# Swapping residues in a nanobody against a bacterial dehydratase

The target is a bacterial dehydratase, or possibly one domain of it. The site combines an exposed strand with neighbouring loops and helices, offering both backbone hydrogen bonds and nonpolar surface.

Target sequence: MSRALQVGQELEALTPGPVTRTQLALFAGASGDHNPIHIDLDFARAAGMEDVIAHGMLSMAYVGRMLTDAVPIGNLLEWEVRFVAITPVHARPTCRGTVTAIEDDIATIDVRVVLEDGTTTLTGTAKVLVA

Starting nanobody: QVQLVESGGSLVQPGGSLRLSCAASGRTPGILVVGWFRQAPGKEREFVAAIITYDGSTNYADSAKGRFTLSRDNTKNTVYLQMNSLKPDDTAVYYCAAVYEAFDVGDPRSYAYWGQGTQVTVSS

Modelled complex:
Amino acid sequence: MSRALQVGQELEALTPGPVTRTQLALFAGASGDHNPIHIDLDFARAAGMEDVIAHGMLSMAYVGRMLTDAVPIGNLLEWEVRFVAITPVHARPTCRGTVTAIEDDIATIDVRVVLEDGTTTLTGTAKVLVA
Amino acid sequence: QVQLVESGGSLVQPGGSLRLSCAASGRTPGILVVGWFRQAPGKEREFVAAIITYDGSTNYADSAKGRFTLSRDNTKNTVYLQMNSLKPDDTAVYYCAAVYEAFDVGDPRSYAYWGQGTQVTVSS
């Protein structure tokens, strides 16, 4: 992976495949987020969903993979995200990142996750060292 | 895709009570994390309280504990902030905010959607 980032550059997109029920079960265990909205179909339906929804943290983990594919993990200085829509089970997310600024050897990268139906589920920024 | 409308802000005497409302509409408003924040002139926006609407769990700032109570009406997708024993220091514009998940419910940067604010003034 090249470490030479430029303003306007798009990172290589990450498309990890569909969110599955097995994946959510494993992620609940690994993350410790056992909220029934992610696990229990009866609970999710009572809350007005057709089915369980993915943890926001799963999408953040995918963004982390995209970023560390582009830069060494030691160069990732900070990142923050907002979970702006739900990710239904079986959805197919795509992670994208755009370099928007480079100042003092620090790049700012706008990050987002978009579903196949066009819904943006996560927005945020990362700061990475480029020197 | 989420709109929030606050209401209920008013002028009240010290020791008085107000109930603020935050009505949510748009995409899946029944599964929001709703936070209340306030901002007095010349001060930073301050966390007041938050509720996870689908499981009912709440979190309160120290300044709100014992005086303010969150409640919800999920049939109306509305969150209420009952404010009792109001003090002049509670004077501020109160904002409701929403997001689908928050790491830190007290951090305004976690929230994606914001209302326009409602003025609360506590004065004799």

Numbering is sequential along each chain, not by an antibody scheme. All structures and binding outcomes here were computed, not measured.

At the start, the nanobody's CDR3 lay along target Arg82 to Ile86, with Tyr100 bonding backbone to backbone with target Phe83. CDR1 touched target Met49 and Ile86, and CDR2 met target Asn35, Ile37 and Phe43. Each mutant was made from the running best and compared with it. Swapped residues always belong to the nanobody.

## Tyr111→His

The predicted effect of Tyr111→His was strongly negative. Tyrosine had only grazed target Arg82, whereas histidine made a backbone hydrogen bond to it. However, the nanobody lost contacts with target Met49, Asn35 and Val84, suggesting that tyrosine helped support the overall fit.

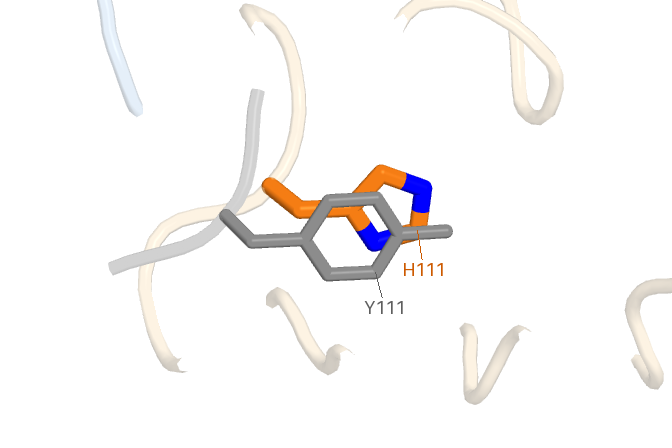
Tyr111→His, with no target residue near enough to draw; close-ups show old side chains in gray, new ones in orange and target residues in blue. Each close-up shows one of several predicted models, with close polar atoms joined by dashes; the text goes by what most predictions agree on, which may be fewer bonds.

## Tyr100→Phe/Ser110→Asp

Together, Tyr100→Phe/Ser110→Asp had a negative predicted effect. Phenylalanine kept the backbone bond to target Phe83 but no longer packed against Phe83 or Val84. Aspartate, like serine, hardly reached target Arg82. Contacts in CDR1 also thinned, and this mutant could not separate the two swaps.

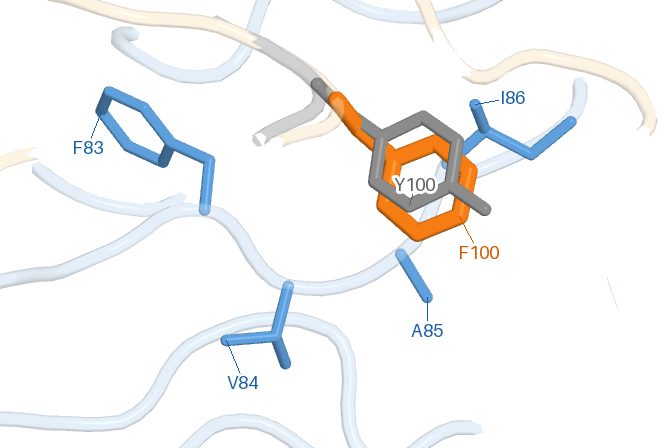
Tyr100→Phe beside target Phe83, Val84, Ala85 and Ile86.

## Glu101→Thr

Glu101→Thr was strongly negative for predicted binding. Glutamate had sat near the like charge of target Asp33 while hydrogen-bonding to the backbone of target Gly56. Threonine removed both clash and bond, keeping only the contact with target Phe83, and the pose shifted. A short, branched side chain probably filled this space poorly.

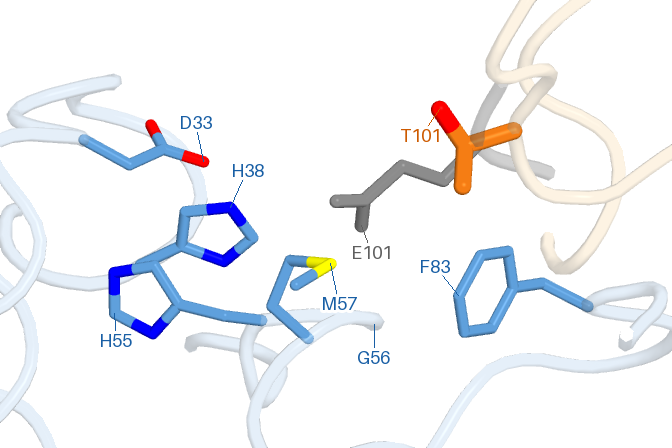
Glu101→Thr among target Asp33, Gly56, Met57 and Phe83.

## Gly30→Leu

Gly30→Leu carried a large negative predicted effect. Glycine had brushed target Ala47, but leucine found no stable partner, and nanobody Thr28, Ile31 and Tyr54 each lost a nonpolar contact. Its branched bulk may have displaced the loop.

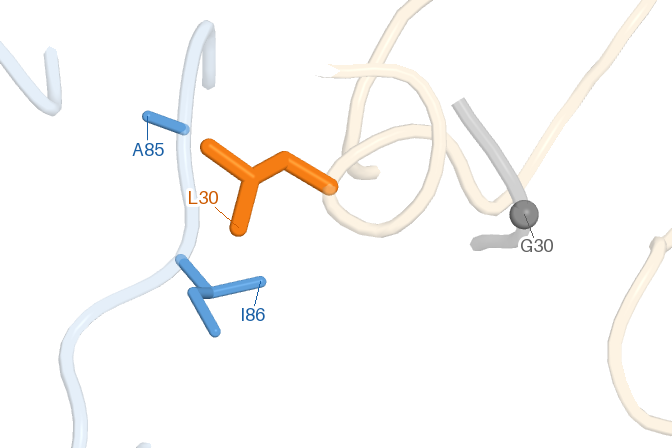
Gly30→Leu near target Ala85 and Ile86, with the old binder laid onto the new pose.

## Tyr54→Asn

For Tyr54→Asn, the prediction was sharply negative. The ring had rested against target Asn35, Ile37 and Phe43. Asparagine hydrogen-bonded to Asn35 and still touched Phe43, but gave up Ile37, while nanobody Asp55 lost its own bond to Asn35. A small amide seemed a poor substitute for a broad ring.

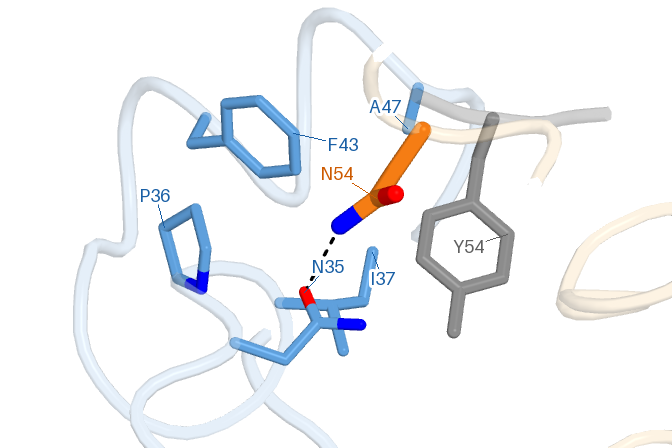
Tyr54→Asn beside target Asn35, Ile37 and Phe43.

## Asp55→Ser

Asp55→Ser was neutral in its predicted effect and was not kept. Serine lost aspartate's hydrogen bond to target Asn35, but nanobody Tyr54 formed one instead, which may have compensated.

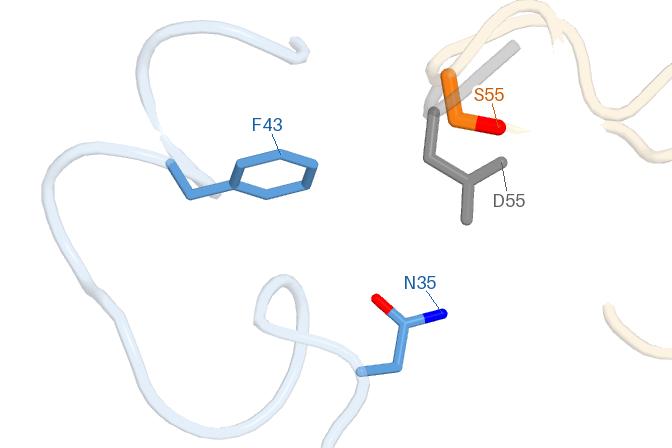
Asp55→Ser near target Asn35 and Phe43.

## Tyr100→Asn/Ser110→Asn

The predicted effect of Tyr100→Asn/Ser110→Asn was very negative. The mutant could not be placed reliably on the target, so its contacts were unknown. Removing a ring that had spanned target Phe83 to Ile86 was a plausible cause, although the second swap may have contributed.

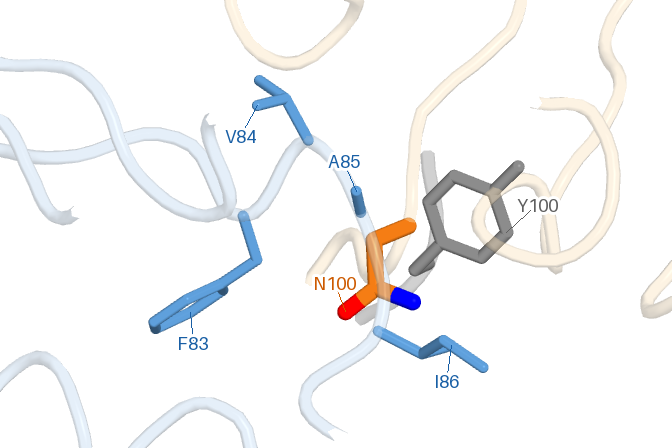
Tyr100→Asn with target Phe83, Val84, Ala85 and Ile86.

## Thr28→Val/Ala112→Leu

Thr28→Val/Ala112→Leu came out negative in the prediction. Valine lost threonine's contact with target Met49, and leucine merely touched target Val84, as alanine had. Contacts with target Ile86, Ile37 and Asn35 disappeared elsewhere. Added hydrophobicity bought no new partners, though neither swap could be blamed alone.

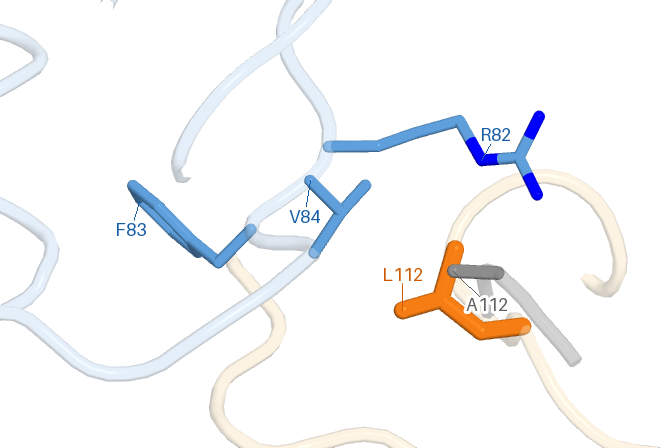
Ala112→Leu beside target Arg82, Phe83 and Val84.

## Ile31→Val

Ile31→Val had a positive predicted effect and became the running best. Isoleucine had touched target Met49 and Ile86, while valine, one carbon smaller, kept only Met49. The contacts did not explain the gain, but the smaller residue may have let CDR1 settle more comfortably.

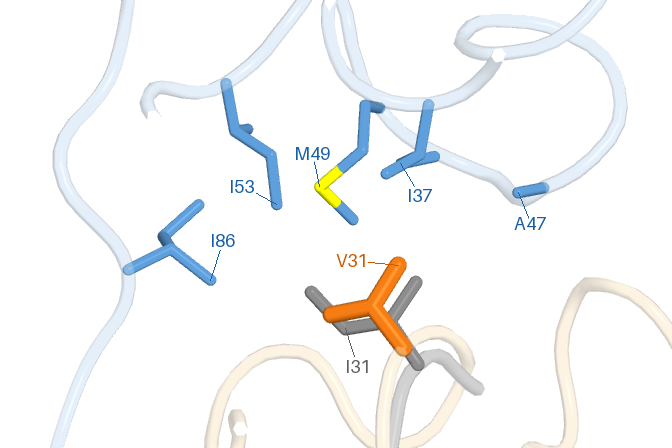
Ile31→Val among target Ile37, Met49 and Ile86.

## Arg27→Tyr

With Arg27→Tyr, the predicted effect was heavily negative. In the running best, arginine hydrogen-bonded to target Thr119, whereas tyrosine leaned on target Ile86. Nanobody Tyr100 also lost its packing against target Phe83. A long, flexible hydrogen-bond donor apparently suited this position better than a ring.

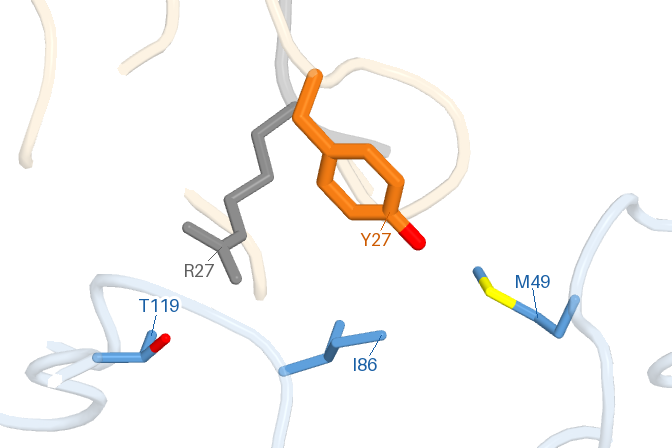
Arg27→Tyr near target Met49, Ile86 and Thr119.

## Gly30→Met/Ser110→Gly

The prediction for Gly30→Met/Ser110→Gly was positive, and both swaps joined Val31 in the running best. Where glycine had skimmed target Ala47, methionine lay against target Gly48 and Met49. Position 110 remained marginal to target Arg82, and nanobody Tyr54 lost target Phe43. Methionine's flexible, unbranched chain offered a plausible explanation, but Gly110 might also have helped by relaxing CDR3.

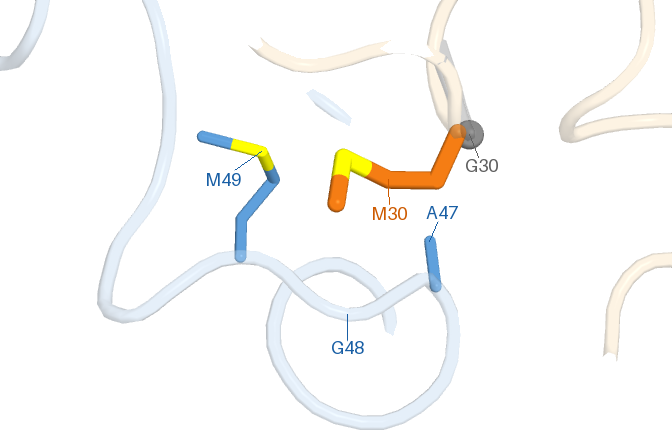
Gly30→Met beside target Ala47, Gly48 and Met49.

## Tyr111→Gly

A large negative effect was predicted for Tyr111→Gly. Although tyrosine had scarcely met target Arg82, the model could not settle on a binding pose without it. Together with the histidine mutant, this suggested that tyrosine held CDR3 in shape.

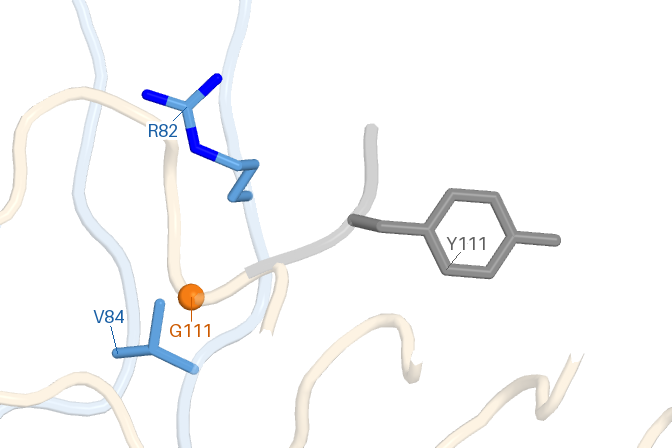
Tyr111→Gly near target Arg82 and Val84, with the mutant laid onto the earlier design's pose.

## Glu101→Phe

Glu101→Phe made little predicted difference, so glutamate stayed. Phenylalanine gave up the bond to target Gly56, escaped the repulsion from target Asp33, and added target Met57 to its contact with Phe83. Unlike threonine, it was apparently large enough to replace polar bonding with packing.

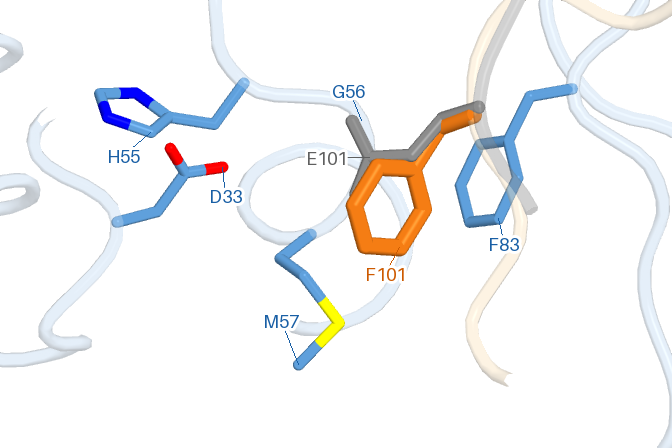
Glu101→Phe among target Asp33, Gly56, Met57 and Phe83.

## Tyr100→Arg/Tyr113→Phe

Tyr100→Arg/Tyr113→Phe proved strongly negative in the prediction, and no dependable pose emerged. One swap put a charge where a ring had covered nonpolar target residues. The other removed a hydroxyl from the tyrosine that had hydrogen-bonded to the backbone of target Val84. Either could have been responsible.

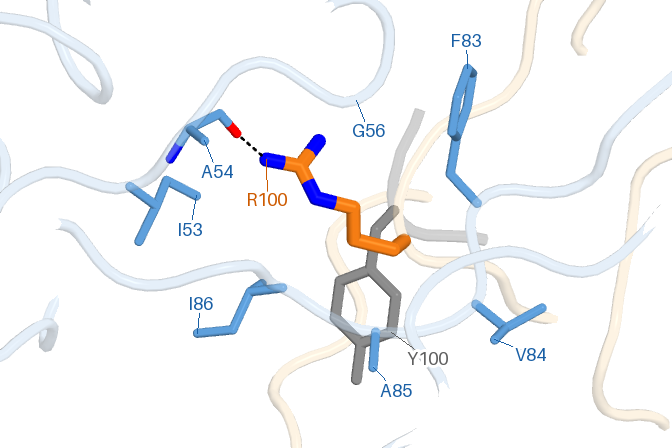
Tyr100→Arg beside target Phe83, Val84, Ala85 and Ile86.

## Tyr100→Phe

On its own, Tyr100→Phe had a neutral predicted effect and was not carried forward. Phenylalanine preserved the backbone bond and the packing from target Phe83 to Ile86, so the hydroxyl appeared dispensable. This cast suspicion on Ser110→Asp in the earlier pair, although the background had since changed.

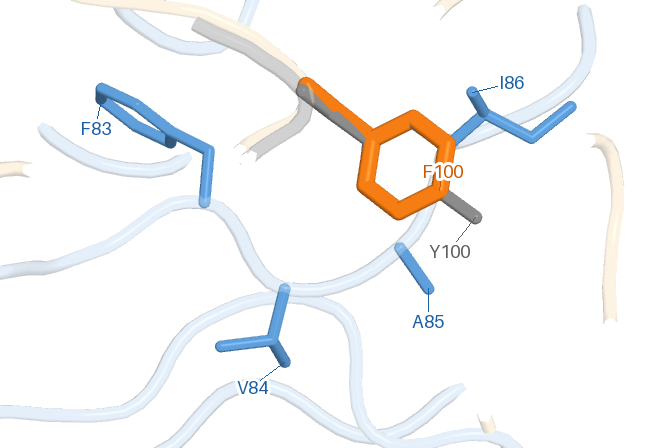
Tyr100→Phe against target Phe83, Val84, Ala85 and Ile86.

## Arg109→Asp

Predicted binding was essentially unchanged by Arg109→Asp, and arginine remained. Both residues bonded to target Arg82 through their backbone, which needs no particular side chain. The starting salt bridge to target Glu80 was already absent from the running best, probably explaining why charge reversal was tolerated.

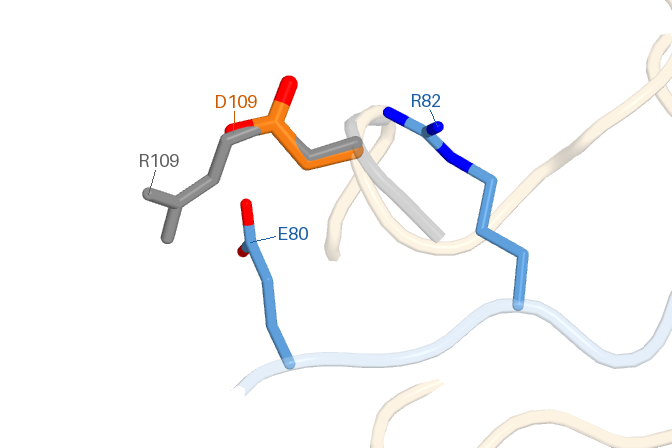
Arg109→Asp near target Glu80 and Arg82.

## Tyr54→Gln

Tyr54→Gln had a negative predicted effect. Glutamine abandoned target Ile37 and hydrogen-bonded to target Asn35, while nanobody Asp55 lost that bond. As with asparagine, nonpolar contact seemed to have been spent on a bond the nanobody already had.

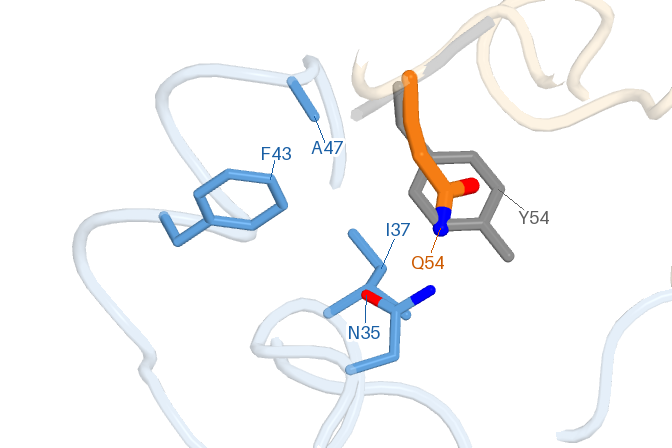
Tyr54→Gln beside target Asn35, Ile37 and Phe43.

## Met30→Leu

The predicted effect of Met30→Leu was steeply negative. Leucine kept target Met49 but lost Gly48, and nanobody Arg27, Thr28 and Val31 all lost contacts. Gains elsewhere, including the salt bridge to target Glu80, did not compensate. Leucine had now fared badly here twice, suggesting that shape mattered more than hydrophobicity.

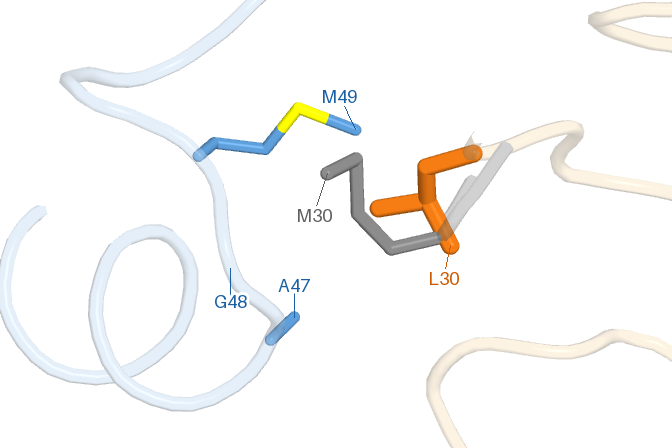
Met30→Leu beside target Ala47, Gly48 and Met49.

## The resulting design

The best design overall carried Gly30→Met/Ile31→Val/Ser110→Gly. Its predicted binding was far better than that of the starting nanobody, and its interface was modelled with confidence.

Final nanobody: QVQLVESGGSLVQPGGSLRLSCAASGRTPMVLVVGWFRQAPGKEREFVAAIITYDGSTNYADSAKGRFTLSRDNTKNTVYLQMNSLKPDDTAVYYCAAVYEAFDVGDPRGYAYWGQGTQVTVSS

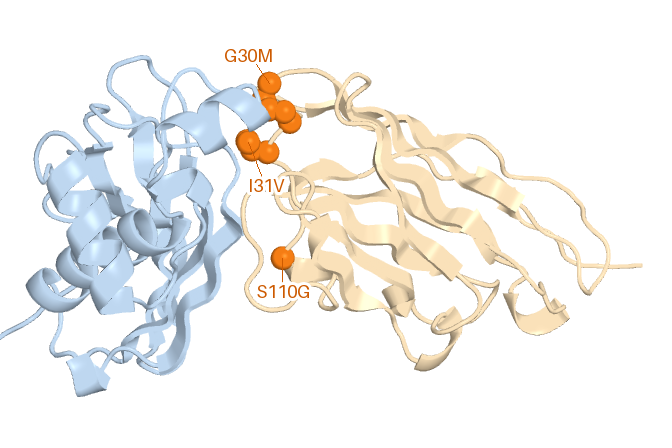
The final complex, with the target in pale blue, the nanobody in pale orange and the side chains that differ from the start as orange spheres.

## What this target wants from a binder

The predictions favored a CDR3 running along target Phe83 to Ile86, with a backbone bond and an aromatic ring at nanobody position 100. Position 101 accepted glutamate or phenylalanine, which both reach further than threonine. Tyr111 appeared important despite little direct contact. Val99 and Phe103 against target Phe83, and Tyr113 bonding to target Val84, completed this region, though none was tested alone.

Around target Met49, the predictions favored a closely fitted CDR1: valine at 31, methionine at 30 (introduced together with Gly110), and Arg27 reaching target Thr119. In CDR2, they favored tyrosine at 54 against target Ile37. Positions 55 and 109 each tolerated a swap.

The predictions argued against leucine at 30, tyrosine at 27, amides at 54, threonine at 101 and histidine or glycine at 111. Polar or charged replacements for the ring at 100 also looked risky, although they were tried only in pairs. A new hydrogen bond or salt bridge generally did not pay when the surrounding packing was lost.